# Substitutions in a minibinder against a VRR-NUC domain-containing protein

Target, from a VRR-NUC domain-containing protein: MTRYQFPKKRRSPRYLNASAGGSVASTPEVKVKRRVVEQLKELGAYYFYPVTGGYGSSGVPDIVGCFHGKFFAIECKAGSNKPTPLQQKNLDSIENALGAAIVVNEVNMNEVKTWLTNLL

Starting binder: GLKELRKELRKIKKLFKKQGNEALALIAMIMGYAMGQNLEAFELMLKFMKKNEKQLRAQAKTEEQKKAVDKFFKFVERALAFLEEEKKEKS

Predicted starting complex, target first:
């Protein structure tokens, strides 16, 4: 098992807004995504970003993964933004396939560890 | 091999889309992305599908839907067997 390791997906994209003064600032959505990934790493949950190219019109969730045999999907949003209709349809599809799905923003982004452990 | 599995998964995804099975079509699409980038994620998804096989098969109502889901779970078994053989050859 441990002799061969499948490559893991690297963390989310670095900087989407590169022109802000003397430092590069993350967008609010990237900050949410980063905080989510920190919690996934702390739990030892497996995760990846299913769509990373320029083909992002599918509405596929930002992060998918597996924790103790439960498939999960996480859609990250800035502030009070809601999933698009296509994104919501895909989150519903994940649940219909017996996975778990959640929409996360700055208000609930620290709750991901609890959310995942409660699925068990 | 892996190329044959990828071709099979694309056909299964198309069957699910044609039948309006949006849930399993999305799963097959995500599996396709995983297969191209991250075989550990692919394996975990296969195991998740196998764990829930009984409930997922029960969602199929028509004979055509049942045939598509049966093809999918036969694919799941074949893919898991392939990945297990790959691990033995790497040890």
């Amino acid at each position: 098992m441990t002799r061969y390791q499948f490559p893991k997906k690297r963390r989310s994209p670095r900087y989407l807004n590169a022109s802000a003064g003397g430092s590069v600032a993350s967008t609010p959505e990237v900050k949410v995504k980063r905080r989510v990934v920190e919690q996934l790493k702390e739990l030892g949950a497996y995760y990846f970003y299913p769509v990373t190219g320029g083909y992002g019109s599918s509405g596929v969730p930002d992060i998918v993964g597996c924790f103790h045999g439960k498939f999960f999907a996480i859609e990250c949003k800035a502030g009070s933004n809601k999933p698009t209709p296509l994104q919501q349809k895909n989150l519903d599809s994940i649940e219909n396939a017996l996975g778990a799905a959640i929409v996360v923003n700055e208000v609930n982004m620290n709750e991901v560890k609890t959310w995942l452990t409660n699925l068990l | 091999g892996l190329k044959e599995l990828r071709k099979e998964l694309r056909k299964i995804k198309k069957l699910f889309k044609k039948q309006g099975n949006e849930a399993l079509a999305l799963i097959a699409m995500i599996m396709g992305y995983a297969m191209g980038q991250n075989l550990e994620a692919f394996e975990l998804m296969l195991k998740f599908m196998k764990k829930n096989e009984k409930q997922l098969r029960a969602q199929a109502k028509t004979e055509e839907q049942k045939k598509a889901v049966d093809k999918f779970f036969k694919f799941v078994e074949r893919a898991l067997a392939f990945l297990e053989e790959e691990k033995k050859e790497k040890s």

All structures and binding outcomes here are computed rather than measured.

## E to L at position 22

This candidate's predicted grip on the target is far looser than that of the starting design, our baseline. In the binder's second helix, E22 forms a salt bridge with target K89. Leucine has no charge to offer, and it lies against target N90 instead. The binder shifts, taking its A23 off target N96 and A97, which suggests that the charge pair helps position the helix. E22 stays.

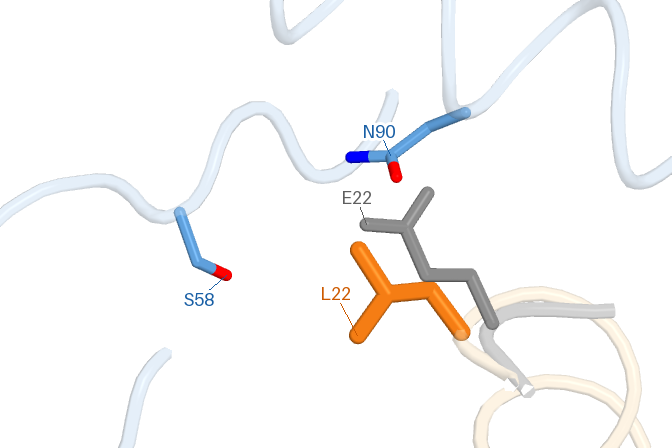
E to L at position 22 near target S58 and N90, with the old binder overlaid on the new pose (old side chain gray, new one orange, target residues blue). Throughout, dashed lines are the polar contacts of just the one model drawn; the description keeps to bonds found in a majority of the models.

## L to Y at position 44

With tyrosine here, the candidate is predicted to bind far more loosely than the baseline. Binder L44, in the third helix, rests against target Y46 and C66. Tyrosine keeps those partners, but binder A23 loses target A97. The larger ring may fit awkwardly, although the contacts hardly explain so large a drop. Leucine stays.

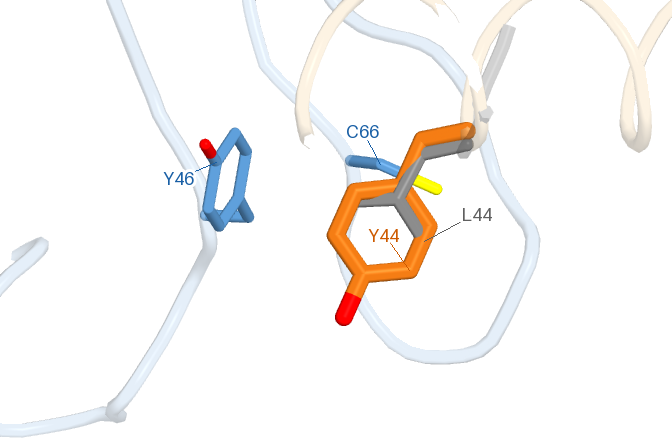
L to Y at position 44, beside target Y46 and C66.

## K to L at position 87

This substitution likely makes the binder tighter than the baseline, according to the prediction. Position 87 lies in the binder's fourth helix, where neither lysine nor leucine keeps a lasting contact with the target, so the interface offers no explanation. L87 joins the baseline.

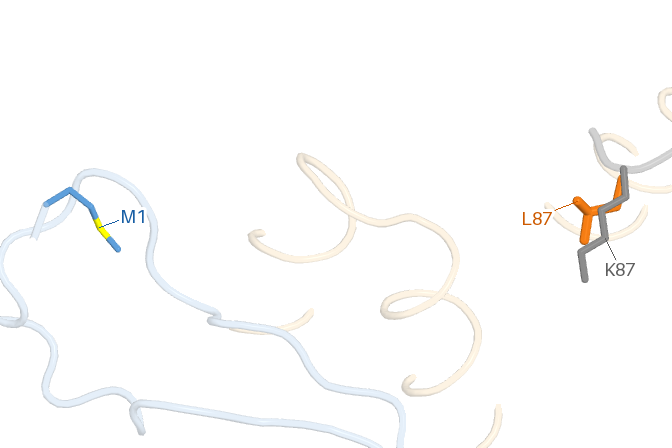
K to L at position 87, shown with target M1.

## L to I at position 26

As a variant of the baseline, this candidate is a stronger predicted binder. From the second helix, both side chains meet target N90, S93 and I94, while binder A23 loses target S93 after the change. Isoleucine branches closer to the backbone and may fit the target helix more snugly, though the unchanged partners cannot confirm that. I26 is carried forward.

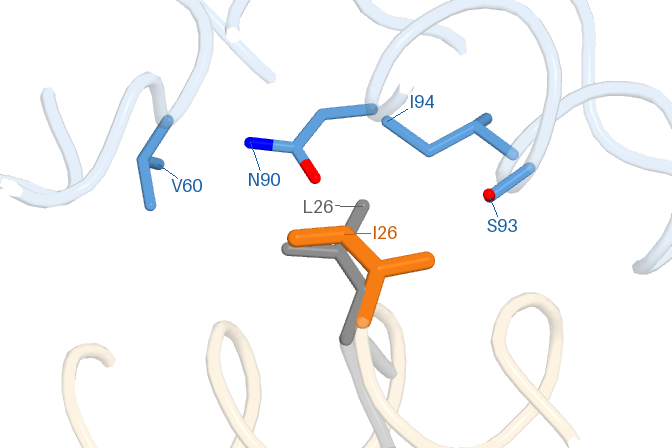
L to I at position 26, among target V60, N90, S93 and I94.

## E to D at position 22

The aspartate candidate's modelled grip is tighter than before. Like glutamate, binder D22 lies against target K89 and forms a salt bridge with it. Taken with the leucine result, this suggests that negative charge matters here, and that a shorter acid may supply it with less flexibility to lose on binding. D22 enters the baseline.

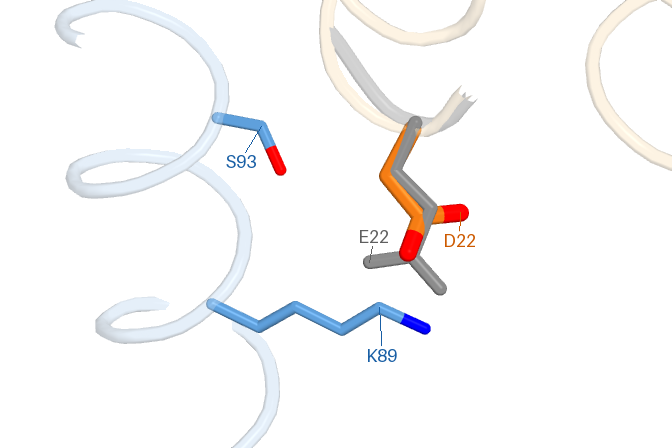
E to D at position 22, beside target K89 and S93.

## Q to T at position 37

Threonine gives a far looser predicted binder than the baseline. At the end of the second helix, binder Q37 hydrogen-bonds to the backbone of target P50. Threonine bonds to target Y46 instead, and the binder moves, reducing contact with target K89, S93 and N96. A short side chain branched at its beta carbon may suit this helix end poorly. Q37 is retained.

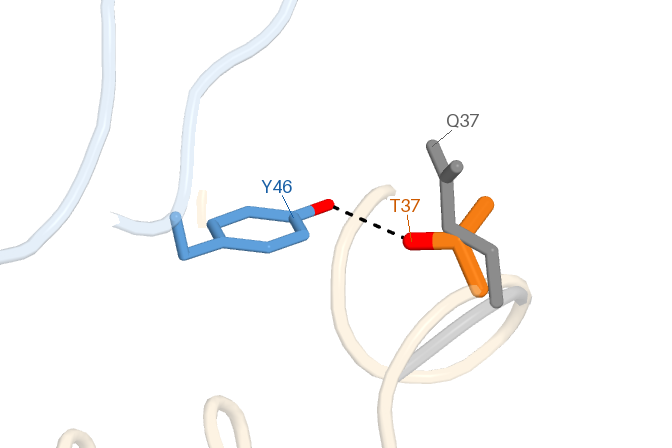
Q to T at position 37 near target Y46, with the old binder overlaid on the new pose.

## I to A at position 26

Alanine is expected to loosen binding relative to the baseline. Binder I26 sits against target N90, S93 and I94, whereas alanine only grazes N90 and S93. New contacts appear elsewhere, including binder I30 with target I94, but apparently do not make up for the missing nonpolar bulk. I26 stays.

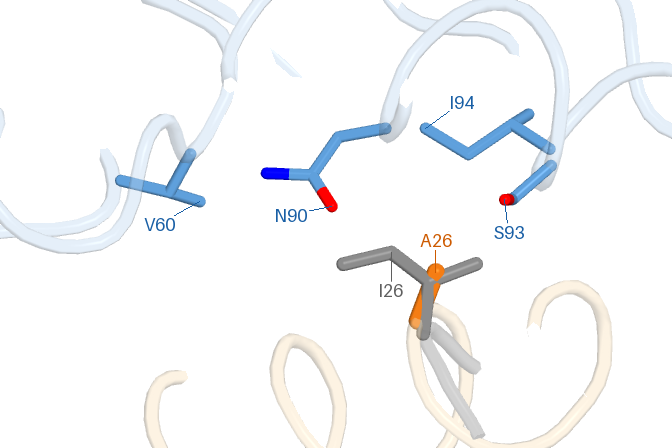
I to A at position 26, among target V60, N90, S93 and I94.

## A to V at position 41

This candidate is computed to be a stronger binder than the baseline. In the third helix, binder A41 touches target Y46 and F48, and valine also reaches Y47. Binder Y33 and Q37 gain contact with target F48, and binder I30 with target I94, although binder N38 lets go of target Y46. Valine's extra methyl groups probably cover this aromatic strand more fully. V41 is carried forward.

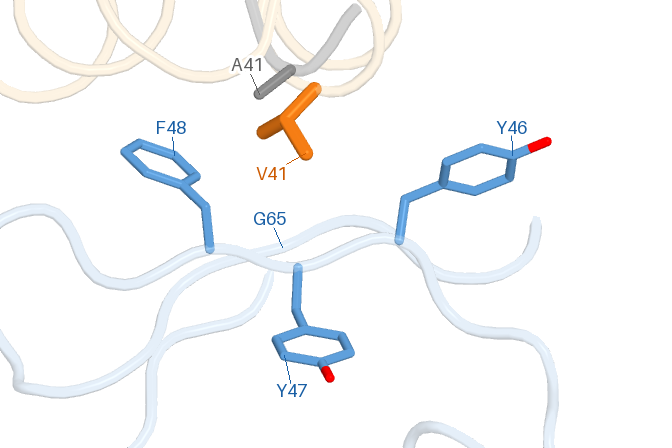
A to V at position 41, with target Y46, Y47, F48 and G65.

## L to E at position 44

The glutamate candidate's predicted hold is far looser than before. Where binder L44 nestles against target Y46 and C66, glutamate only brushes C66 and G69, and the binder shifts. Placing a charge on this largely nonpolar patch is probably costly. Since tyrosine also fares badly, the site seems to prefer a medium-sized aliphatic group. L44 remains.

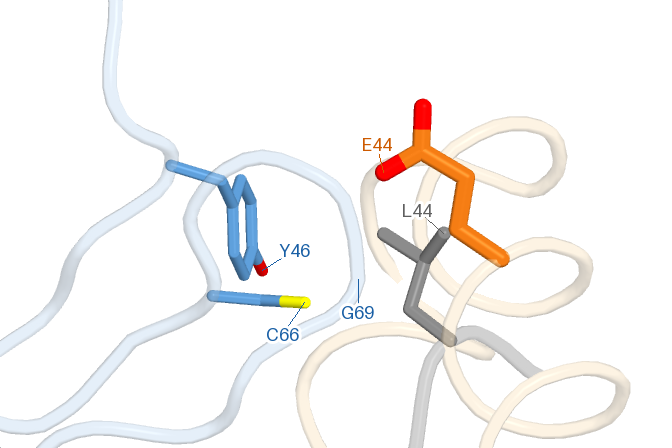
L to E at position 44, near target Y46, C66 and G69.

## Y to I at position 33

With isoleucine, the candidate is predicted to bind about as tightly as the baseline. Binder Y33, in the second helix, contacts target F48, P50 and V60, and isoleucine does the same. Nonpolar surface therefore seems more important here than the ring or its hydroxyl. With no clear gain, the baseline keeps Y33.

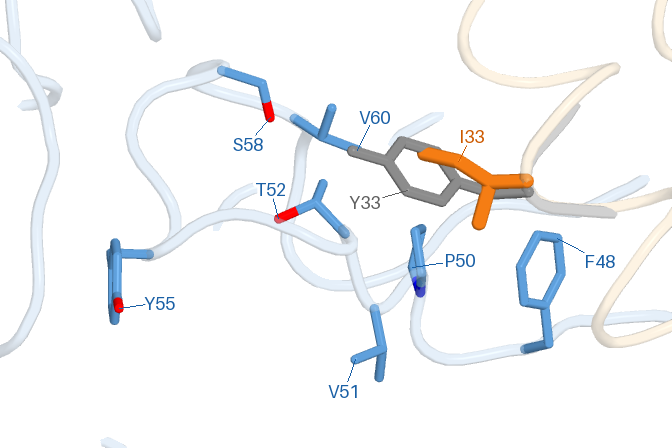
Y to I at position 33, with target residues including F48, P50 and V60.

## A to Y at position 23

Tyrosine likely makes the binder far looser than the baseline, by the model's estimate. Binder A23, in the second helix, tucks against target N96 and A97. The candidate cannot be placed reliably on the target, so its contacts are unknown. A plausible inference is that the two helices approach too closely to admit a ring. Alanine stays.

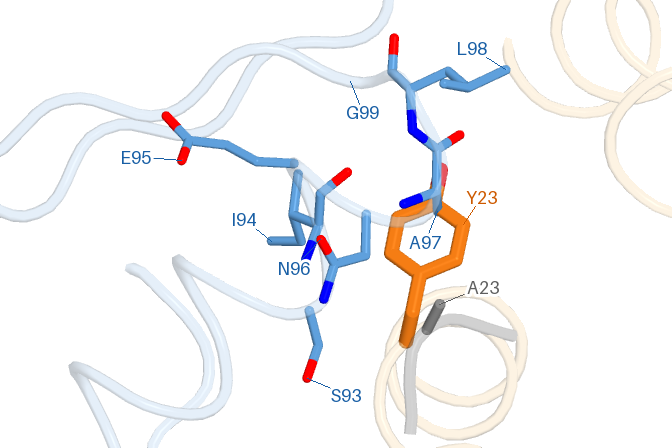
A to Y at position 23, overlaid on the baseline's pose beside target S93 through G99.

## N to S at position 38

The serine candidate is a much weaker predicted binder than the baseline. From the loop between the second and third helices, binder N38 hydrogen-bonds to the backbone of target Y47 and leans on target F48. Serine keeps the latter contact but loses the bond, perhaps because it is too short to reach. Binder Y33 also loses target V60. N38 is retained.

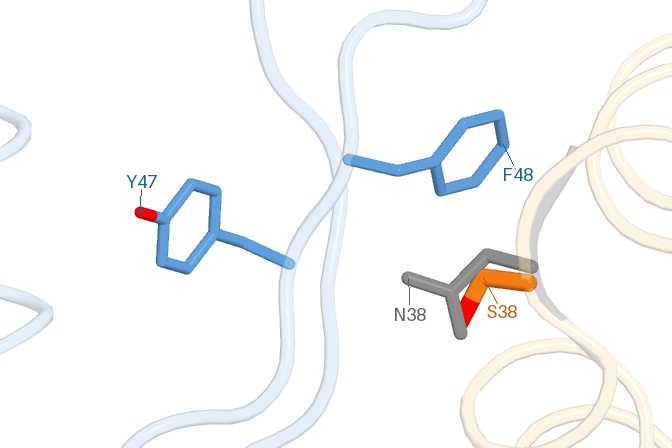
N to S at position 38, beside target Y47 and F48.

## L to V at position 56

This candidate's computed grip is far looser than before. In the third helix, binder L56 presses against target A97 and L98, which the shorter valine scarcely reaches. The binder repositions, and its D22 loses the salt bridge to target K89. Leucine's length thus seems to support contacts well beyond its own. L56 stays.

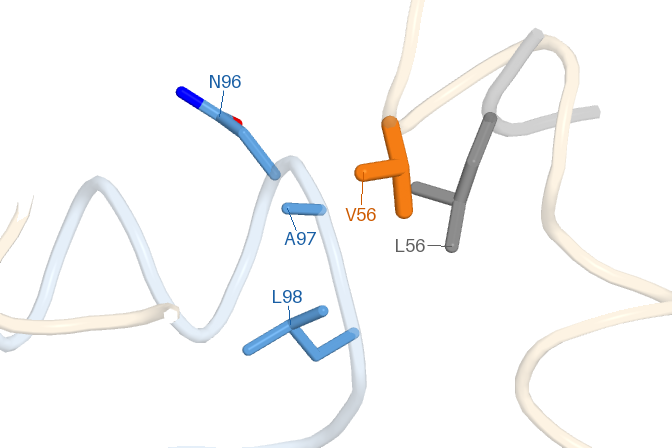
L to V at position 56, near target N96, A97 and L98.

## A to L at position 23

Leucine yields a far looser predicted binder than the baseline. Binder A23 fits against target N96 and A97, but with leucine, as with tyrosine, no dependable bound arrangement emerges. Because an aliphatic and an aromatic replacement behave alike, size is the likeliest problem. A23 remains.

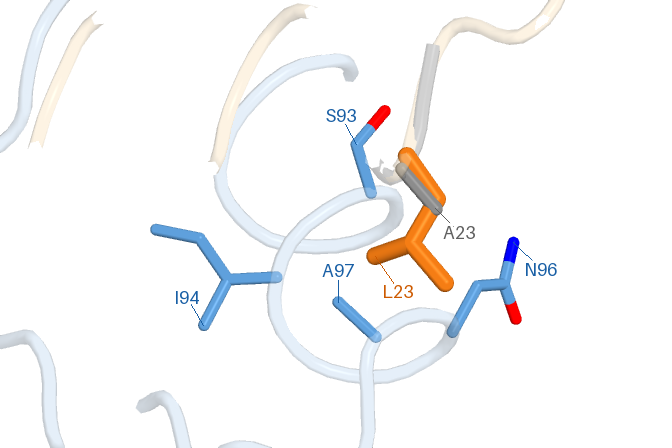
A to L at position 23, overlaid on the baseline's pose beside target S93, I94, N96 and A97.

## Q to M at position 37

Methionine is expected to leave binding about level with the baseline. Binder Q37 now rests on target F48, as does methionine. Both are long and flexible, unlike threonine, so shape may matter more than the amide group, although threonine is judged against an earlier baseline. Q37 stays.

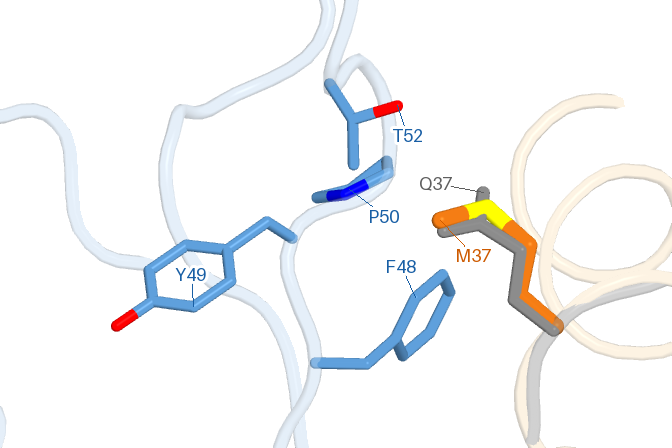
Q to M at position 37, with target F48, Y49, P50 and T52.

## F to W at position 48

As a variant of the baseline, this candidate is predicted to be about equally effective. The binder's own F48, in the third helix, lies against target K70, F71, L98 and G99. Tryptophan trades target K70 for A97 and keeps the rest, suggesting room for a larger ring but little benefit from it. Phenylalanine is retained.

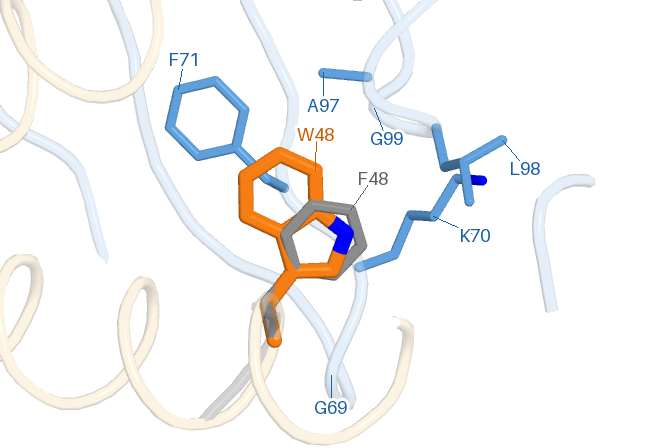
F to W at binder position 48, with target residues including K70, F71, A97 and L98.

## The final design

The best design combines K to L at position 87, L to I at position 26, E to D at position 22 and A to V at position 41. It is predicted to bind far better than the starting design, and its interface is modelled with confidence.

Final binder: GLKELRKELRKIKKLFKKQGNDALAIIAMIMGYAMGQNLEVFELMLKFMKKNEKQLRAQAKTEEQKKAVDKFFKFVERALAFLEEELKEKS

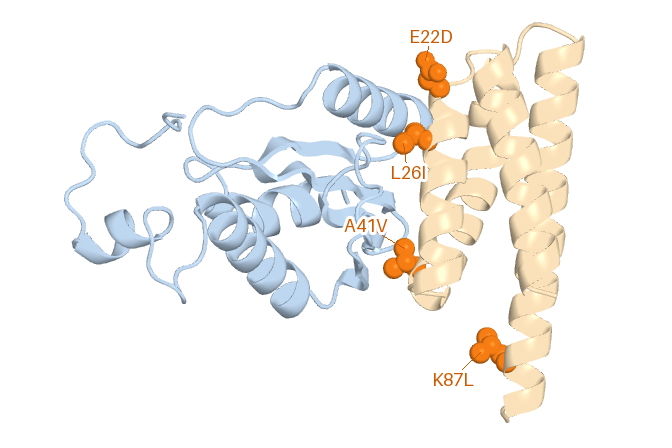
The final complex, with the target pale blue, the binder pale orange and the substituted side chains as orange spheres.

## What this target wants from a binder

The predictions favor a mostly nonpolar face on the binder's second and third helices, supported by well-placed polar groups. Against the target helix bearing K89 through A97, they favor an acid at binder position 22, preferably aspartate, a small alanine at 23 and isoleucine at 26. Along the target strand from Y46 to F48, they favor valine at binder position 41, leucine at 44 and an asparagine at 38 that can hydrogen-bond to the target backbone. Around target L98, they favor leucine at binder position 56 and accept either phenylalanine or tryptophan at 48.

There is also predicted latitude at binder position 33, for tyrosine or isoleucine, and at 37, for glutamine or methionine. Leucine at 87 is favored for reasons the contacts do not reveal. The predictions argue against replacing the acid at 22 with leucine, adding bulk at 23, putting tyrosine or glutamate at 44, and shortening the side chains at 26, 37, 38 or 56.